Biochemist: The target is a bacterial AMP-activated protein kinase glycogen-binding domain-containing protein.

Target sequence: MVHVDPTGKATFRFRHATKGPVFLVGDFCHWHIDHLPMRKVSDSEWVLMMRLPPGTFEFRYFADGTWCTDYASFGVTRNRFGDYNSVLRVPKVRPAIAEPERVHLPQATRLAASA

Starting minibinder: MSVEEQLRILRQIYDDVAEIMDSGLSLEEHREAIRRIVRAYSPRYLDITEDDVNYSANKARAEKKSDDLIIIHFLRFLERVMREVEAQQ

Folding the sequences together gives this model.
């Protein structure tokens, strides 16, 4: 499951008990498996937070030697490998009369899951 | 770029990648060999990048059948791209 706030902060939640670590894998880490380890917050919940620019991103979770797709949040899309990947949609900042600055969209920044 | 030129380049990439098969390389050595081929052809105008090589390695890693599995997944990906390009006629 993933939620995005208006500033582009994405919160990924993986709610399954696992034997080993969980990795977030997707466009934002160039599909390198080991780059985005998630942080264990309970016996059955793993979390990672990161900031992303506006756009559409594909991702999956890697846990216990298997790939897991989240069908709930923004749905899935079929890629050029014939697989279904989870989708994350980061909106553009809506025009706001009261805001002089629209959105601070830093480069995607990993939050240390194990630290 | 014409469909004919796109298919010719895709076939060249396919043939170069297929030559890696049965080389005795590890999964990571296969990944690097394919990455060098992708860079040499620079197929960004075909929307093929090093992310696609990493994705192929990911599929192979989960299956754990052989070190050649990354090659098979990447060749299948190229076949899909060829079919997409052919459909543009």
């Amino acid at each position: 499951m993933v939620h995005v706030d208006p500033t582009g902060k994405a919160t990924f939640r993986f709610r399954h008990a696992t034997k080993g670590p969980v990795f977030l894998v997707g466009d934002f880490c160039h599909w390198h498996i080991d780059h985005l380890p998630m942080r264990k917050v309970s016996d059955s919940e793993w979390v990672l937070m990161m900031r992303l620019p506006p756009g559409t991103f594909e991702f999956r979770y890697f846990a216990d030697g298997t790939w897991c797709t989240d069908y709930a949040s923004f749905g899935v899309t079929r890629n050029r490998f014939g697989d279904y990947n989870s989708v994350l949609r980061v909106p553009k900042v809506r025009p706001a009369i009261a805001e002089p600055e629209r959105v601070h969209l830093p480069q995607a920044t990993r939050l240390a899951a194990s630290a | 770029m014409s469909v004919e030129e796109q298919l010719r380049i895709l076939r060249q990439i396919y043939d170069d990648v297929a030559e890696i098969m049965d080389s005795g390389l590890s999964l990571e050595e296969h990944r690097e060999a394919i990455r060098r081929i992708v860079r040499a052809y620079s197929p960004r105008y075909l929307d093929i990048t090093e992310d696609d090589v990493n994705y192929s390695a990911n599929k192979a890693r989960a299956e754990k059948k052989s070190d050649d599995l990354i090659i098979i997944h990447f060749l299948r990906f190229l076949e899909r791209v060829m079919r997409e390009v052919e459909a543009q006629q």

Structural biologist: Every structure and binding effect we discuss is a computational prediction, not a measurement.

Biochemist: What does Ser23→Ala do to the binder in the first round?

Structural biologist: Predicted binding is essentially unchanged. Neither side chain at this loop position makes steady contact with the target, so the starting design remains our baseline.

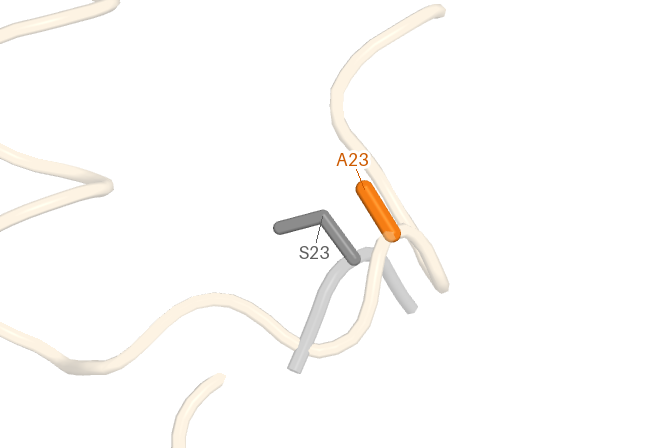
Ser23→Ala, with the old side chain gray and the new one orange; target residues, blue in close-ups, are too distant to appear. Here and below, any dashes link polar atoms that lie close in one sampled model; the text counts only contacts that most of the models share.

Biochemist: And Tyr55→Asp, in helix 3?

Structural biologist: Computed binding goes down sharply. The tyrosine rests against target Trp31, Phe81, Asp83 and Asn85, and hydrogen-bonds to Asn79, Asp83 and Asn85. With aspartate, the binder cannot be placed reliably. A short acid probably cannot fill that space and may repel target Asp83. Tyrosine stays.

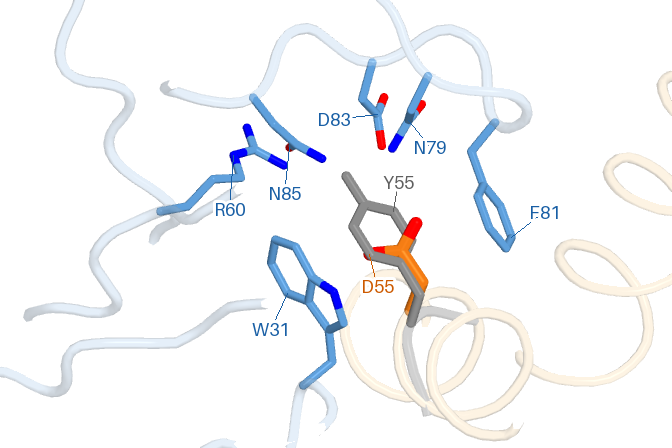
Tyr55→Asp, overlaid on the baseline pose, with target Trp31, Arg60, Asn79, Phe81, Asp83 and Asn85.

Biochemist: What about Met82→Ile, in helix 4?

Structural biologist: It is about level with the baseline by the score. Neither hydrophobic residue engages the target steadily, and methionine is retained.

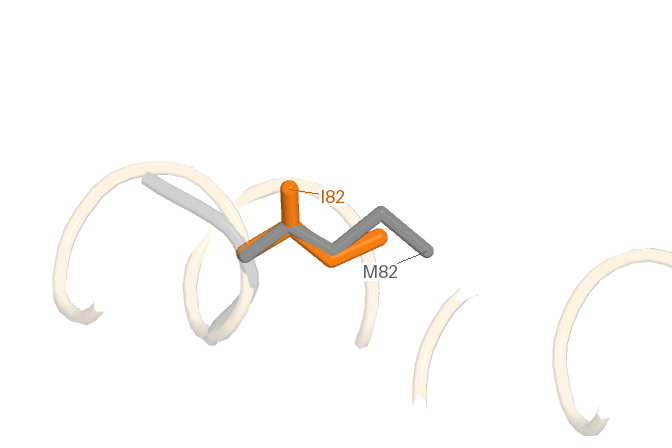
Met82→Ile, with no target residue near enough to draw.

Biochemist: How does Asp51→Ser fare in helix 3?

Structural biologist: Predicted binding is reduced, so aspartate stays. It sits near the like charge of target Asp27, but also hydrogen-bonds to target His30 and lies against His30 and Trp31. Serine keeps only the packing with His30. The lost contacts seem to outweigh any relief from repulsion.

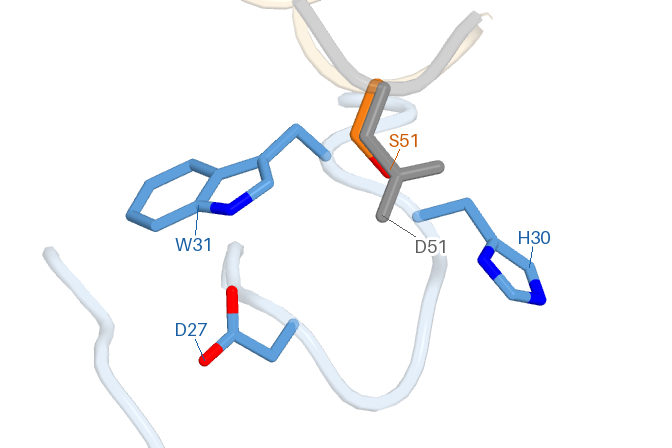
Asp51→Ser beside target Asp27, His30 and Trp31.

Biochemist: What happens with Arg31→Gln, in helix 2?

Structural biologist: Computed binding hardly moves. Arginine only grazes target His32, and glutamine has no lasting partner, which suggests a peripheral position. Some contacts shift elsewhere, but the baseline stands.

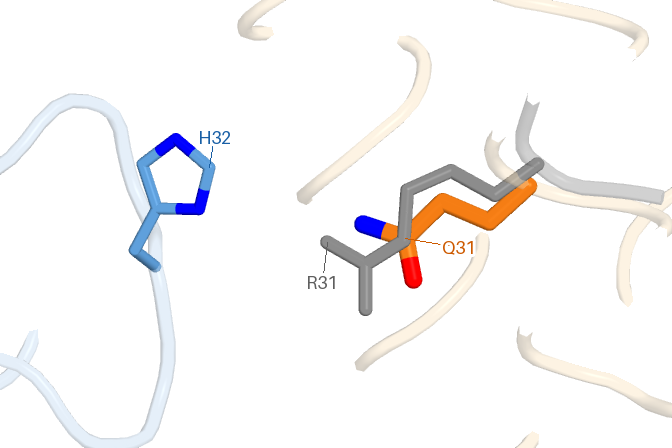
Arg31→Gln near target His32.

Biochemist: And Arg61→Trp, in helix 3?

Structural biologist: Predicted binding is about the same. Arginine leans on target Ile33, while tryptophan reaches both Ile33 and Phe62. The added hydrophobic contact brings no clear benefit, and the substitution is not kept.

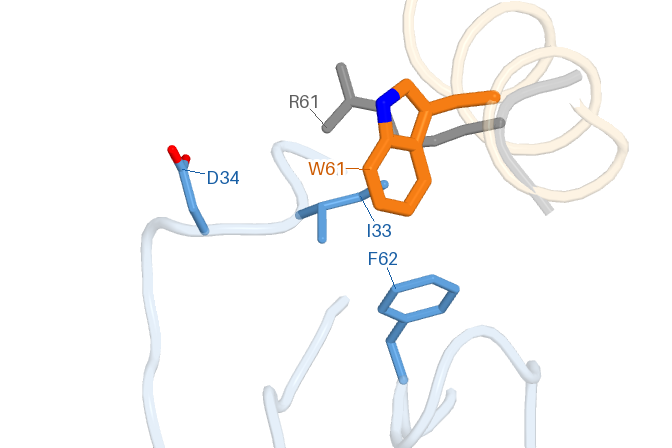
Arg61→Trp with target Ile33, Asp34 and Phe62.

Biochemist: What comes of Ser56→Ala/Phe77→His?

Structural biologist: The pair is far inferior by the score and is dropped. In helix 3, alanine settles against target Phe81, which serine only brushed. In helix 4, histidine meets target Arg80 and Phe81 as phenylalanine did, but binder Val81 loses its contact with that arginine. The more polar ring may suit this patch poorly, though this round cannot separate the substitutions.

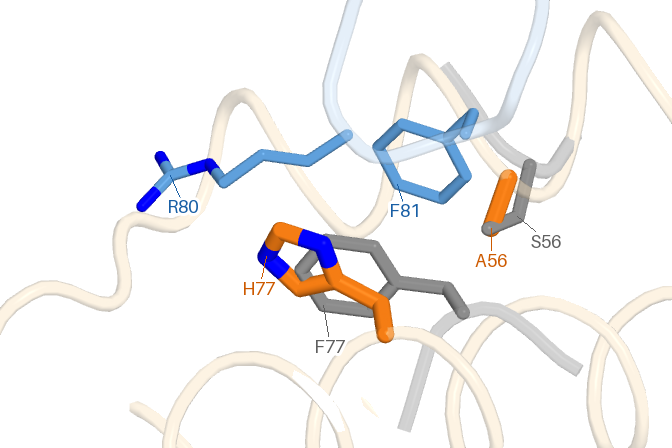
Ser56→Ala/Phe77→His with target Arg80 and Phe81.

Biochemist: And Ser56→Ala alone?

Structural biologist: Predicted binding is improved, making this the new baseline. Alanine again turns a glancing contact with target Phe81 into packing, plausibly because a methyl group suits an aromatic neighbour better than a hydroxyl does. This also points to His77 as the source of the previous loss.

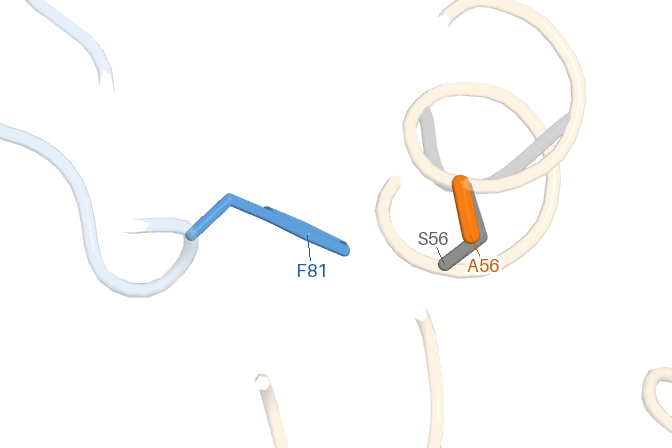
Ser56→Ala next to target Phe81.

Biochemist: How about Asn58→Val/Lys59→Met, both in helix 3?

Structural biologist: This variant is predicted to bind much more weakly, and is set aside. Valine lies against target Trp31 and Trp67, but gives up asparagine's hydrogen bond to the Trp31 backbone and its contact with Ile33. Methionine touches target Phe81 and Asp83 without lysine's salt bridge to Asp83. Either lost polar interaction could matter.

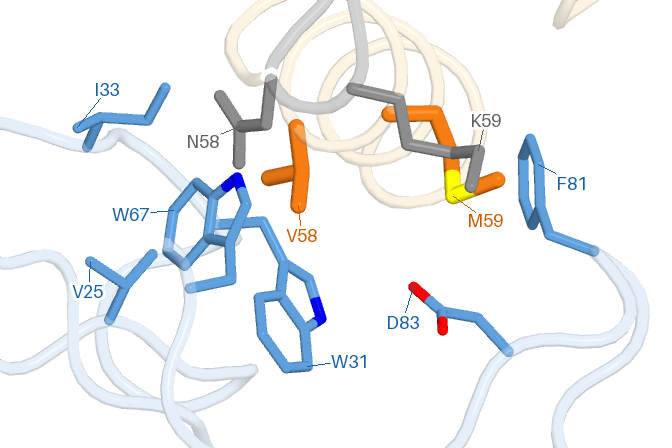
Asn58→Val/Lys59→Met among target Val25, Trp31, Ile33, Trp67, Phe81 and Asp83.

Biochemist: What does Thr49→Ser do?

Structural biologist: It leaves computed binding roughly where it was. This loop position has no consistent target contact with either residue, and threonine stays.

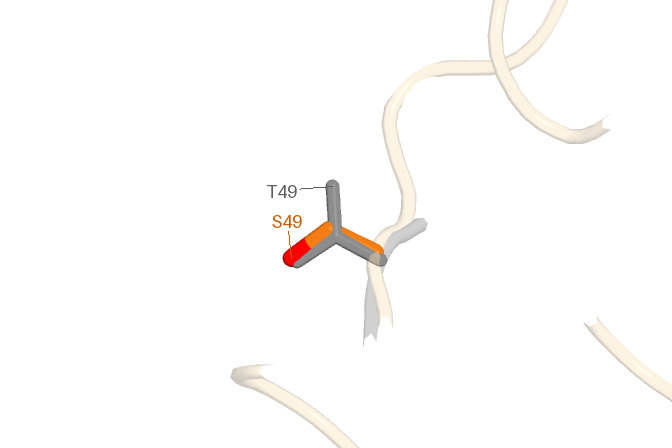
Thr49→Ser, with no target residue within drawing range.

Biochemist: And Arg31→Lys/Phe77→Lys?

Structural biologist: Predicted binding is greatly reduced, with no dependable bound arrangement, so neither is kept. Binder Arg31 only skims target His32 and tolerated glutamine, so I suspect Lys77, which puts a positive charge where a ring lay against target Arg80 and Phe81. The pair does not prove that.

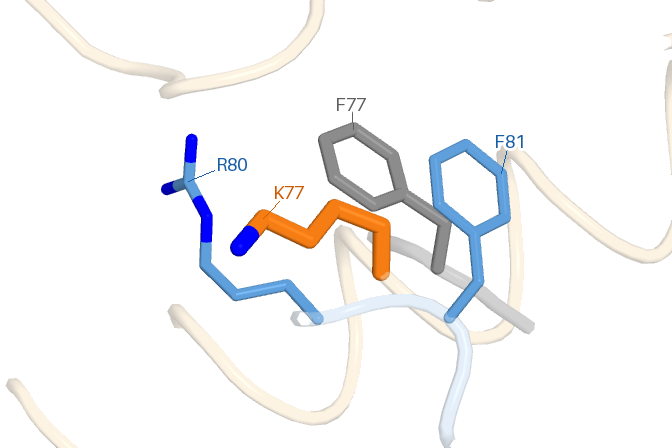
Phe77→Lys, overlaid on the baseline pose, with target Arg80 and Phe81.

Biochemist: What about Phe77→Tyr/Val81→Trp, in helix 4?

Structural biologist: Computed binding goes down steeply, and the baseline holds. Both positions keep their target partners, but backbone hydrogen bonds disappear from binder Leu46 and Asp47 to target Arg80, and from binder Asn58 to target Trp67. The extra bulk may shift the binder, though I cannot assign that to either substitution.

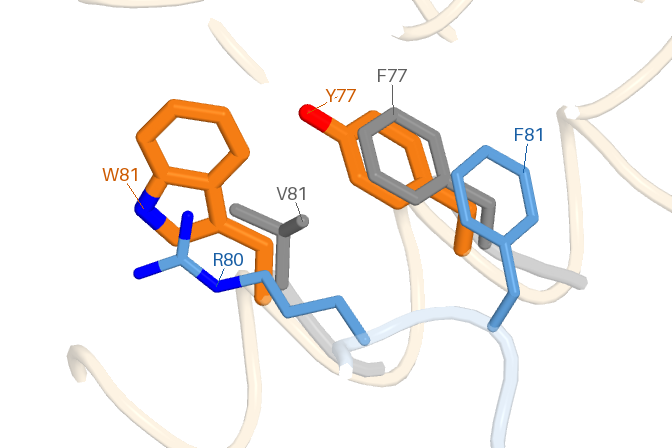
Phe77→Tyr/Val81→Trp with target Arg80 and Phe81.

Biochemist: How does Ile48→Val do, in the loop before helix 3?

Structural biologist: By the score it is inferior, so isoleucine stays. Isoleucine just reaches target Arg80, whereas the shorter valine makes no steady contact. Binder Leu46 also loses its backbone hydrogen bond to that arginine, but this happens in neutral rounds too, so the contacts do not fully explain the loss.

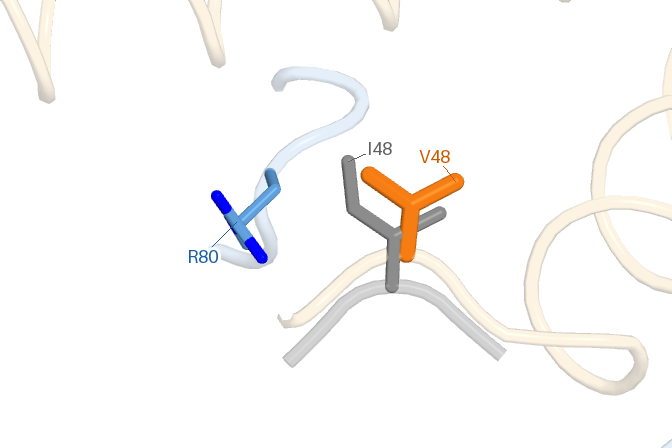
Ile48→Val near target Arg80.

Biochemist: And Asn54→Leu, in helix 3?

Structural biologist: It is predicted to bind far more weakly. Asparagine hydrogen-bonds to the target's His30 backbone and to His32 while resting on Trp31. Leucine, similar in size, touches Trp31 and His32, but its side chain cannot hydrogen-bond. The amide appears to be what matters, and it stays.

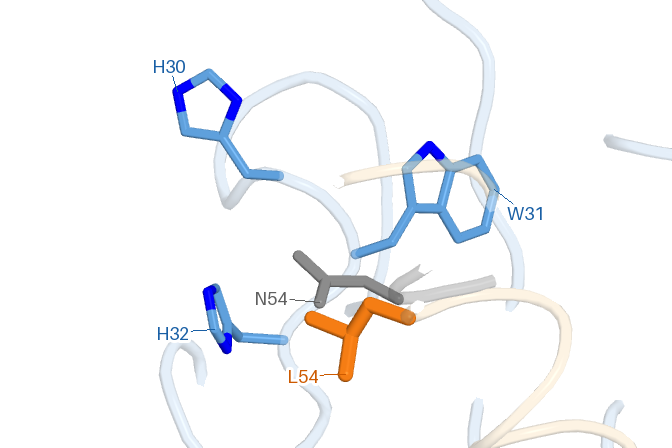
Asn54→Leu with target His30, Trp31 and His32.

Biochemist: What does Met82→Ile do now that the baseline carries Ala56?

Structural biologist: Predicted binding is again practically unchanged. The position still has no steady partner on the target, and methionine remains.

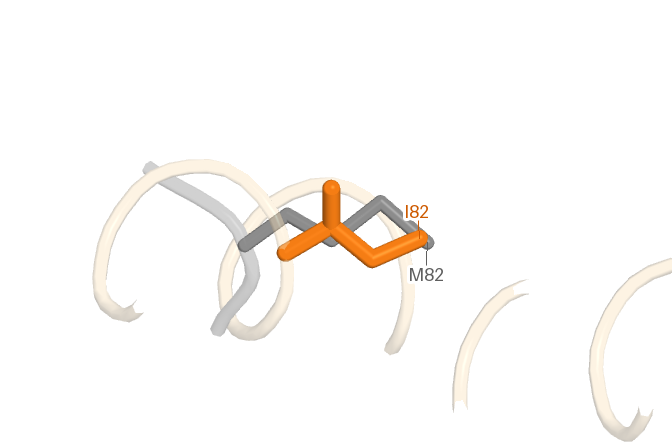
Met82→Ile, with no target residue close enough to show.

Biochemist: And Ile71→Val/Arg80→Gln, in helix 4?

Structural biologist: Computed binding goes up, and both join the baseline. Position 71 has no steady target contact before or after. The binder's Arg80 sat near the positive charge of target Arg78, while touching the target's own Arg80 and hydrogen-bonding to its backbone. Glutamine keeps the packing, loses the hydrogen bond and removes the charge. Reduced repulsion is a plausible explanation, but neither substitution is tested alone.

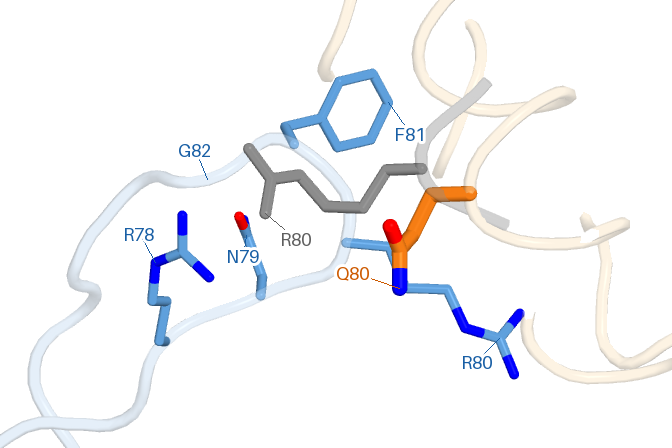
Binder Arg80→Gln with target Arg78, Asn79, Arg80, Phe81 and Gly82.

Biochemist: What about Lys59→His/Arg61→Met, in helix 3?

Structural biologist: Predicted binding is reduced, and neither is adopted. Histidine offers target Asp83 a hydrogen bond in place of lysine's salt bridge, and loses contact with target Phe81. Methionine meets target Ile33 as arginine did. Since position 61 tolerated tryptophan, the mostly uncharged histidine is the likelier cause, though that is an inference.

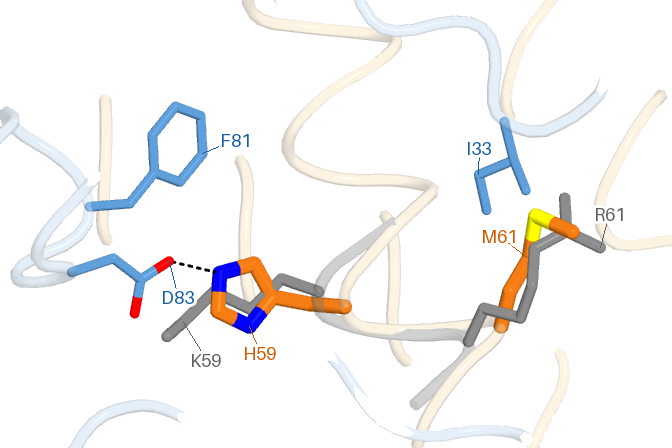
Lys59→His/Arg61→Met with target Ile33, Phe81 and Asp83.

Biochemist: Which design is best overall?

Structural biologist: The one carrying Ser56→Ala/Ile71→Val/Arg80→Gln. It is far superior to the start by the score, and its interface is predicted with confidence.

Its sequence: MSVEEQLRILRQIYDDVAEIMDSGLSLEEHREAIRRIVRAYSPRYLDITEDDVNYAANKARAEKKSDDLIVIHFLRFLEQVMREVEAQQ

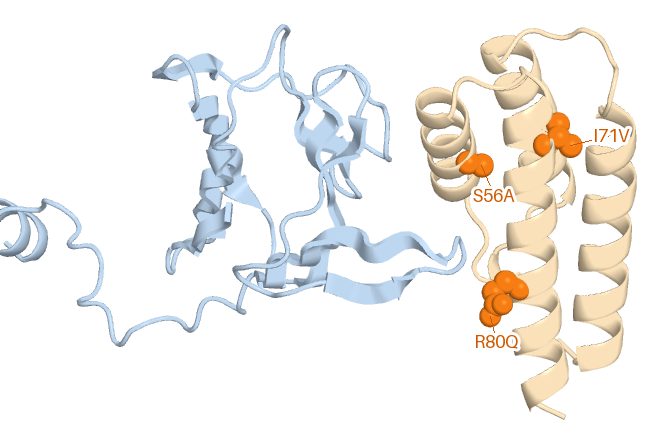
The final complex, with the target pale blue, the binder pale orange and side chains that differ from the start as orange spheres.

Biochemist: So what does this target want from a binder?

Structural biologist: The predictions favor a helix 3 that combines packing with well-placed polar groups. Binder Tyr55 supplies a ring against target Trp31 and Phe81, along with hydrogen bonds to Arg60, Asn79, Asp83 and Asn85. Binder Asp51 and Asn54 hydrogen-bond to the target loop from His30 to His32, and a small, nonpolar Ala56 suits target Phe81. Paired substitutions suggest keeping an amide at 58 for the target's Trp31 backbone and a positive charge at 59 for its Asp83.

Around target Arg80 and Phe81, they favor phenylalanine at binder position 77, isoleucine at 48 and probably a neutral residue at 80. Binder Asp47 and Glu84 form salt bridges to that arginine, though neither is varied.

They disfavor trading hydrogen bonds or salt bridges for hydrophobic contact, putting histidine or probably lysine at 77, and enlarging 77 and 81 together. The single substitutions at binder positions 23, 31, 49, 61 and 82 make little predicted difference.